# Fitting a minibinder to a plant cytochrome c oxidase subunit

The target was a flowering-plant subunit of cytochrome c oxidase, the enzyme that ends the mitochondrial respiratory chain. The site spanned helices and neighboring loops, mixing aromatic side chains with charged and polar ones.

Target sequence: MAEIEIKTAPADFRFPTANQTRHCFTRYIEYHKCTAAKGEGSGDCQKFAQYYRSLCPGEWIERWNEQRENGNFPGPL

The starting design was a helical minibinder of 74 residues: SELMLARTLLQIYRAFSIMVASSYGYQVDESNVSDEEVVDLMQKVINQLPEGSEDREFYEMVRDTLIELIEELQ

Predicted complex (target, then binder):
């Protein structure tokens, strides 16, 4: 059986360092501003995507992408 | 167009703000939370942080940007 230890407060993976969080979000925003200006297939924007993918937890990226897509839903009923 | 970019950015800032609020213990139903409620949640997070801290300043910028985008899209 694998050793399992209950920990009271591991480093919260949802919130790395404050600097890393800021850089992650900033690069994500820069990517989407860039593709709005130059088109989604532009190679000029890929550096921002490489940055945010390396800085952001994948769970955050998936959540933000999902919310962007859901924002095009028809209004509430 | 400018409106399309603003809508995209609003969704990104909104999603980030909800995630931040959740990490501070605020429970949020993403499908039912209004833009005004998201602004209020960010303000609650901001209020927990030391004045002048880098984290507080960053979240204040996020809140201000969210407000500007909401106003632009009305």
């Amino acid at each position: 059986m694998a050793e399992i230890e209950i920990k009271t407060a591991p480093a919260d993976f949802r919130f790395p360092t404050a600097n890393q969080t800021r850089h992650c979000f900033t690069r994500y925003i820069e990517y989407h501003k860039c593709t709005a200006a130059k088109g989604e297939g532009s190679g000029d924007c890929q550096k921002f995507a490489q940055y945010y993918r390396s800085l952001c937890p994948g769970e955050w990226i998936e959540r933000w992408n999902e919310q962007r897509e859901n924002g095009n839903f028809p209004g509430p009923l | 167009s400018e409106l399309m970019l603003a809508r995209t950015l609003l969704q990104i800032y909104r999603a980030f703000s909800i995630m931040v609020a959740s990490s501070y213990g605020y429970q949020v139903d993403e499908s039912n939370v209004s833009d005004e409620e998201v602004v209020d949640l960010m303000q609650k997070v901001i209020n927990q942080l030391p004045e002048g801290s880098e984290d507080r300043e960053f979240y204040e910028m996020v809140r201000d940007t969210l407000i500007e985008l909401i106003e632009e899209l009305q």

All structures and binding effects described here came from computation, and none was measured. Each variant was built on the current lead, the best design up to that point, and compared with it. Substitutions always refer to the binder.

## Helix 1 beside the target's Phe15

The first substitution was p.Met19Tyr, at a methionine that lay against the target's Phe15, Trp60 and Trp64. In the prediction, it appeared to impair binding. The variant could not be placed reliably on the target, perhaps because a rigid ring fitted poorly where a flexible chain had been.

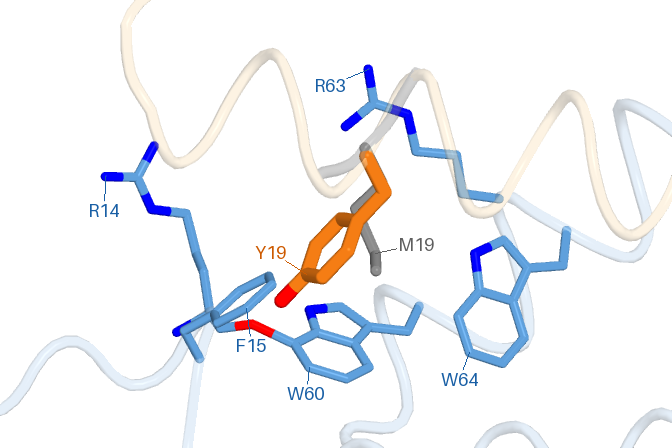
The p.Met19Tyr variant overlaid on the earlier pose, with the old side chain gray, the new one orange and target residues, including Phe15, Trp60 and Trp64, blue. These views use one predicted model apiece and draw its polar contacts as dashes; the text follows the consensus of the predictions, so the two can differ.

One turn along, p.Ser23Glu replaced a serine that touched the target's Phe15. Under this substitution, predicted binding was better, and the variant became the current lead. Glu23 met the same phenylalanine and gained no other partner, so the contacts alone did not explain the improvement.

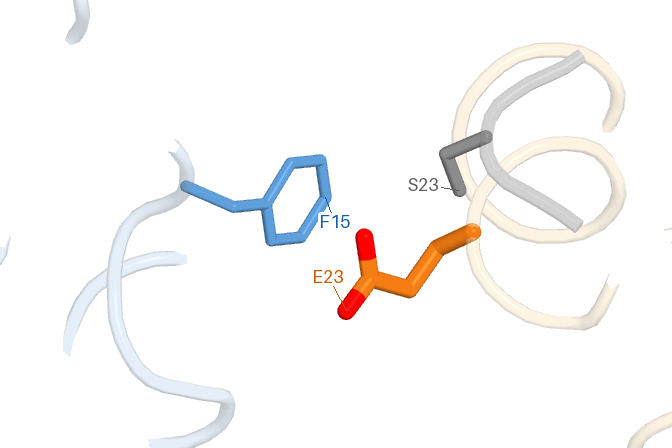
The p.Ser23Glu substitution beside the target's Phe15.

## Around the target's Phe25

One variant paired p.Gln11His with p.Phe58Trp. Gln11 had rested on the target's Arg68 and Gly71, and Phe58, in binder helix 3, on the target's Arg22 and Phe25. The binder bearing both was predicted to stick far worse than the current lead. No dependable bound structure emerged. Either new ring might have been hard to accommodate, but their effects could not be separated.

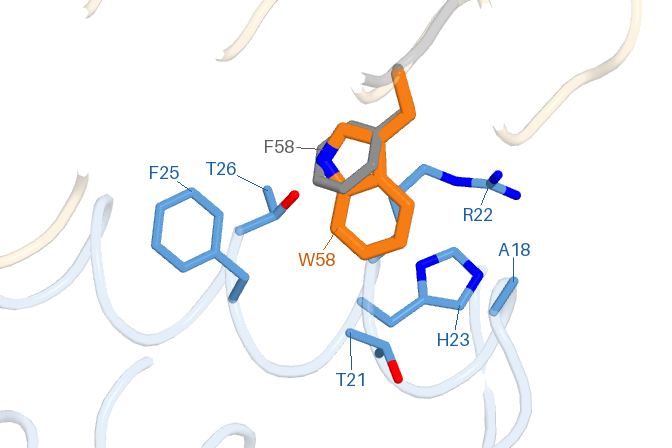
The p.Phe58Trp substitution overlaid on the earlier pose, near target residues including Arg22 and Phe25.

Another combined p.Tyr13Phe and p.Glu30Gln. Tyr13 had contacted the target's Phe25 and Ile29, while Glu30, in a binder loop, formed a salt bridge with the target's Arg63 and a hydrogen bond to its Gln67. Adding the pair was expected to make binding much weaker. The binder's position became uncertain, and the cause could have been the missing hydroxyl, the missing charge or both.

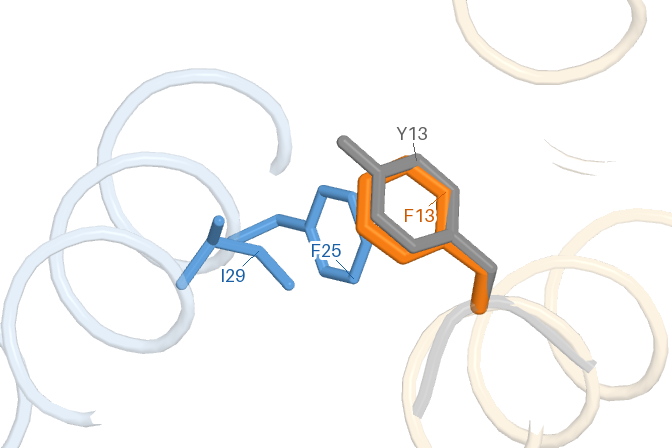
The p.Tyr13Phe substitution overlaid on the earlier pose, with the target's Phe25 and Ile29.

In helix 1, p.Phe16His changed a ring nestled among the target's Thr21, Phe25 and Trp64. This variant's computed affinity was far lower than the current lead's. Its contacts could not be assigned with confidence. Histidine is smaller and more polar than phenylalanine, which probably made it a poor partner for those aromatic side chains.

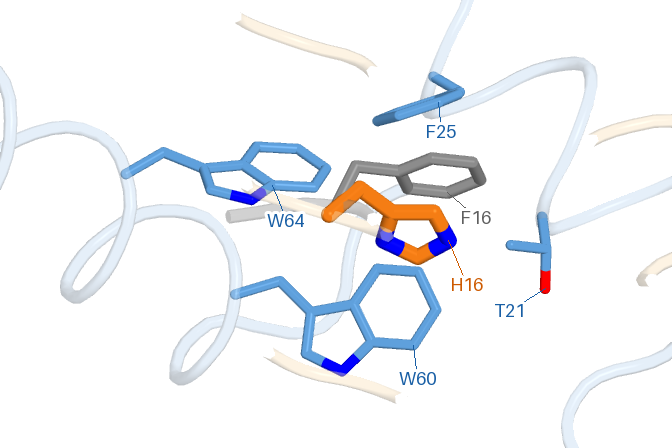
The p.Phe16His substitution among the target's Thr21, Phe25, Trp60 and Trp64.

## Facing the target's tryptophans

With p.Met19Val, the series returned to a methionine that now lay against the target's Trp60, Arg63 and Trp64. The substitution appeared to impair modelled binding severely. Valine kept Trp60 and Arg63 but lost Trp64, and the binder's Gln11 also parted from the target's Arg68. The side chain was probably too short to span both tryptophans.

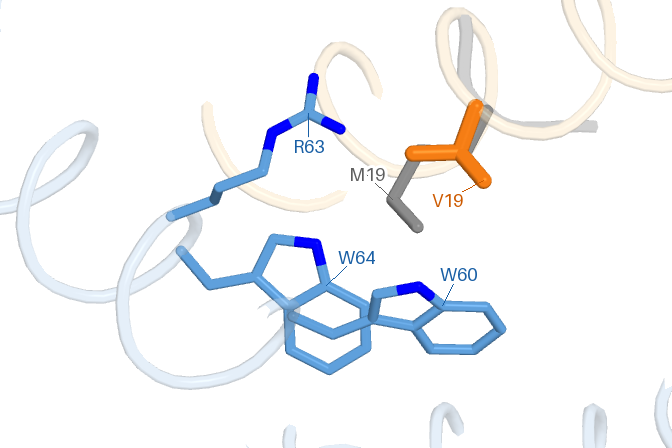
The p.Met19Val substitution with the target's Trp60, Arg63 and Trp64.

The same methionine, with the same partners, was replaced in p.Met19Ile. Under this substitution, predicted binding was worse. Isoleucine reached both target tryptophans but missed Arg63, and it cost less than valine had. Together with the tyrosine result, this suggested that the position suited a long, unbranched chain able to bend around its neighbors.

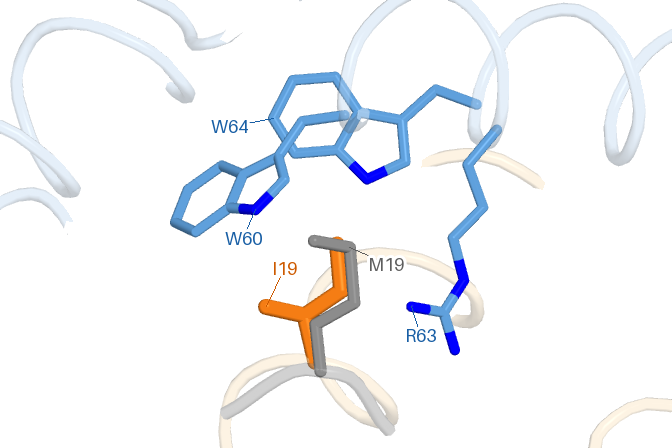
The p.Met19Ile substitution with the target's Trp60, Arg63 and Trp64.

Nearby, p.Ala15Met lengthened a side chain that sat against the target's Trp64 and Gln67. The binder bearing it was predicted to hold on far less well than the current lead. No trustworthy arrangement was found. Alanine's lone methyl group likely let helix 1 approach closely, leaving little room for methionine.

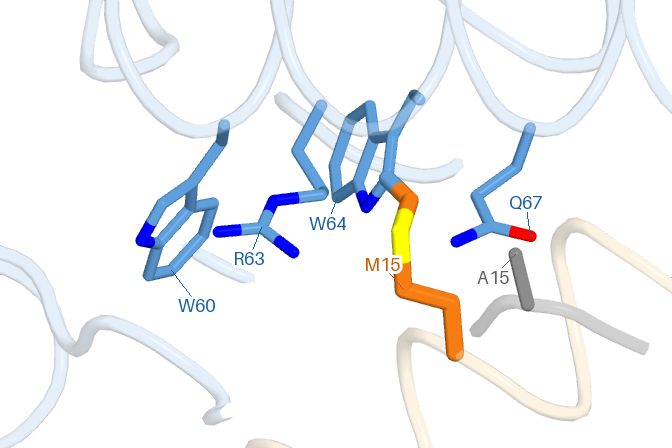
The p.Ala15Met substitution facing the target's Trp60, Arg63, Trp64 and Gln67.

## Charged residues and their neighbors

Toward the start of helix 1, p.Arg7Gln replaced an arginine that leaned on the target's Asn72. Adding it to the binder was expected to weaken binding. Glutamine only grazed the target's Gly71, suggesting that arginine's length had helped it reach this loop.

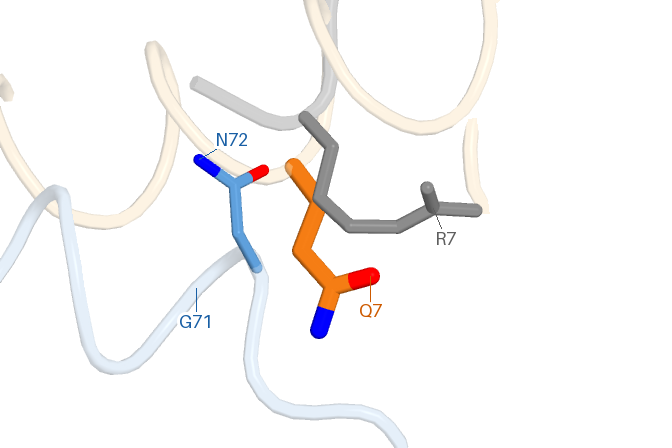
The p.Arg7Gln substitution near the target's Gly71 and Asn72.

In helix 3, p.Glu54Asp shortened a residue that formed a salt bridge with the target's Arg22. The variant's predicted affinity came out lower than the current lead's. Aspartate kept the negative charge but made only glancing contact with the arginine. One methylene less apparently left the carboxylate too distant to pair well.

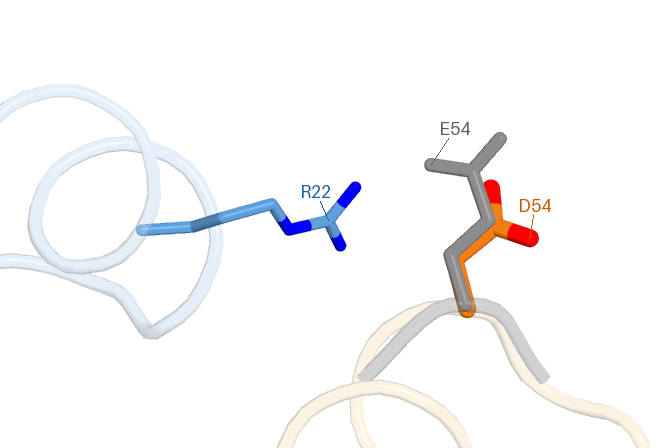
The p.Glu54Asp substitution opposite the target's Arg22.

Then p.Arg7Gln and p.Phe58Trp came together, altering the arginine beside the target's Asn72 and the phenylalanine on its Arg22 and Phe25. The pair appeared to impair computed binding greatly, and the complex had no reliable geometry. Because p.Arg7Gln alone had done less harm, the bulkier tryptophan probably added to the loss, although it was never tried by itself.

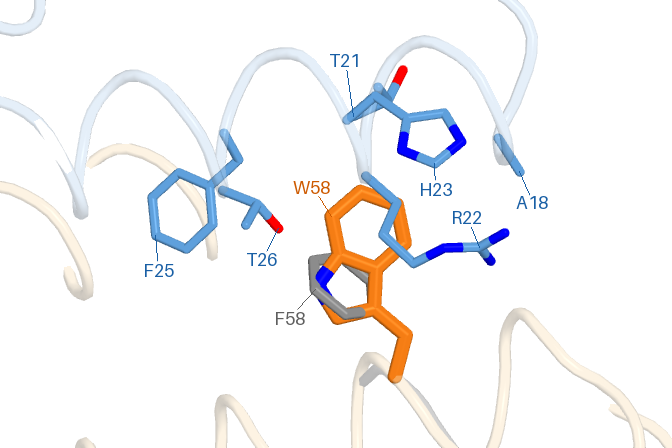
The p.Phe58Trp substitution from this pair overlaid on the earlier pose, near target residues including Arg22 and Phe25.

A further variant carried p.Glu30Phe and p.Phe58Ile. Glu30 had made polar bonds to the target's Arg63 and Gln67, and Phe58 had covered the target's Arg22 and Phe25. Under these substitutions, modelled binding was far worse. The new contacts were uncertain. Removing a salt bridge and trading a flat ring for a branched chain were both plausible causes, and neither was isolated.

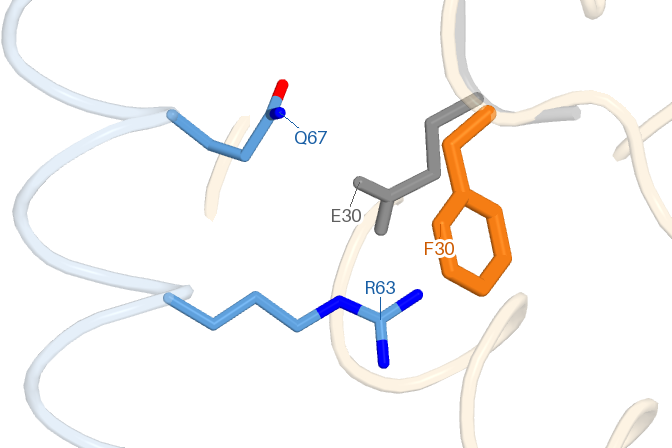
The p.Glu30Phe substitution overlaid on the earlier pose, with the target's Arg63 and Gln67.

## Toward either end of helix 1

The substitution p.Leu9Lys put a charge where leucine had touched the target's Ile29 and Lys33. The binder bearing it was predicted to stick far worse than the current lead. It settled into no convincing position. Lysine would likely have been a poor match for the isoleucine, and the target's own lysine may have repelled it.

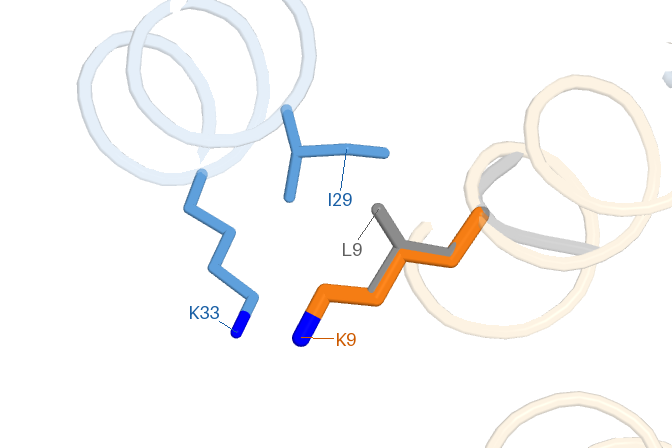
The p.Leu9Lys variant overlaid on the earlier pose, with the target's Ile29 and Lys33.

At the other end, p.Glu23Leu replaced the glutamate lying on the target's Phe15. Adding leucine was expected to loosen binding. It still touched Phe15, while the binder's Gln11 lost contact with the target's Arg68. Serine, glutamate and leucine had all reached the same ring, so glutamate's advantage may have come from its charge, though no salt bridge showed this.

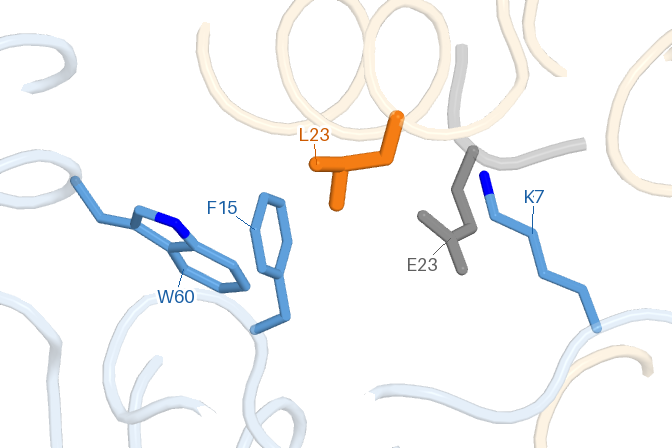
The p.Glu23Leu substitution with the target's Lys7, Phe15 and Trp60.

## From the target's Gln67 into its C-terminal loop

The next variant joined p.Gln11Met with p.Ser31Asn. Gln11 had touched the target's Arg68 and Gly71, whereas Ser31, in the binder's loop, had no steady partner. Its computed affinity was higher than the current lead's, and both substitutions were carried forward.

Met11 kept glutamine's contacts and added the target's Gln67, to which the binder's Asn31 formed a hydrogen bond. The binder's Glu30 also gained packing against the target's Arg63. Broader packing, the new hydrogen bond or both could have accounted for the gain.

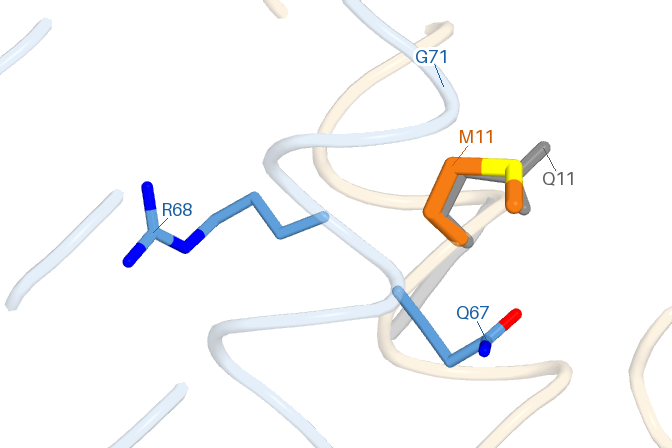
The p.Gln11Met substitution with the target's Gln67, Arg68 and Gly71.

In helix 2, p.Asp35Asn neutralized an aspartate that had made no lasting contact with the target. It appeared to improve predicted binding and was kept.

Asn35 settled against the target's Phe73, as did the binder's Met11 and Arg14, and the binder's Asn31 formed a hydrogen bond to the backbone of the target's Asn72. In exchange, binder residues Arg7, Met11 and Glu30 lost packing against the target's Gly71, Arg68 and Arg63, respectively. Removing the charge may have made this surface more welcoming to an aromatic ring, letting the target's loop rearrange against it.

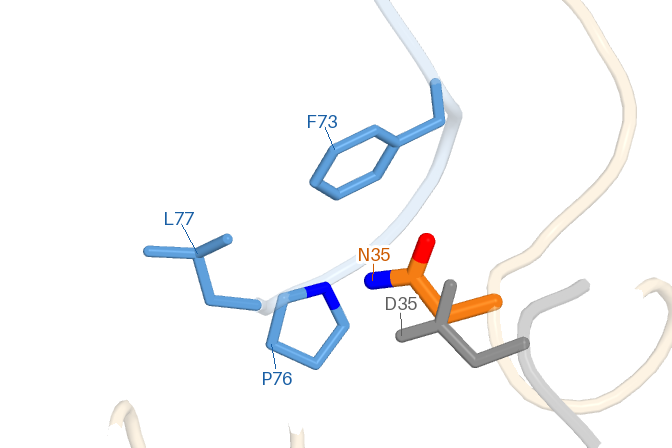
The p.Asp35Asn substitution with the target's Phe73, Pro76 and Leu77.

## The interface as a whole

The best design carried p.Gln11Met, p.Ser23Glu, p.Ser31Asn and p.Asp35Asn, and it was predicted to bind far better than the start, with a confidently modelled interface.

Final sequence: SELMLARTLLMIYRAFSIMVASEYGYQVDENNVSNEEVVDLMQKVINQLPEGSEDREFYEMVRDTLIELIEELQ

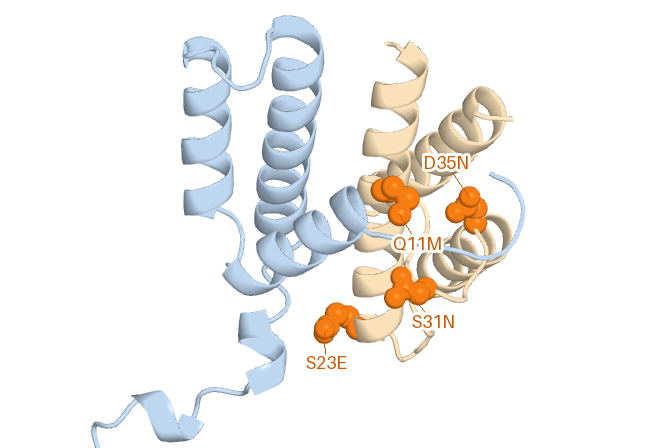
The final complex, with the target pale blue, the binder pale orange and side chains that differ from the start as orange spheres.

The predictions favored a largely nonpolar face on binder helix 1: leucine at position 9, a small alanine at 15, phenylalanine at 16 and a flexible methionine at 19. Along with Ile12 and Tyr13, whose individual roles were untested, these covered the target's Phe25, Ile29, Trp60 and Trp64. Helix 3 did best with glutamate at 54, long enough to pair with the target's Arg22, and with phenylalanine at 58, though that position changed only alongside others.

Around this core, the predictions preferred arginine at binder position 7, glutamate at 23, methionine at 11 together with asparagine at 31, and a neutral asparagine at 35 beside the target's Phe73. They argued against bulk at 15, a ring or branching at 19, lysine at 9, histidine at 16 and a shorter acid at 54, and they suggested caution in replacing the binder's Glu30 or Phe58.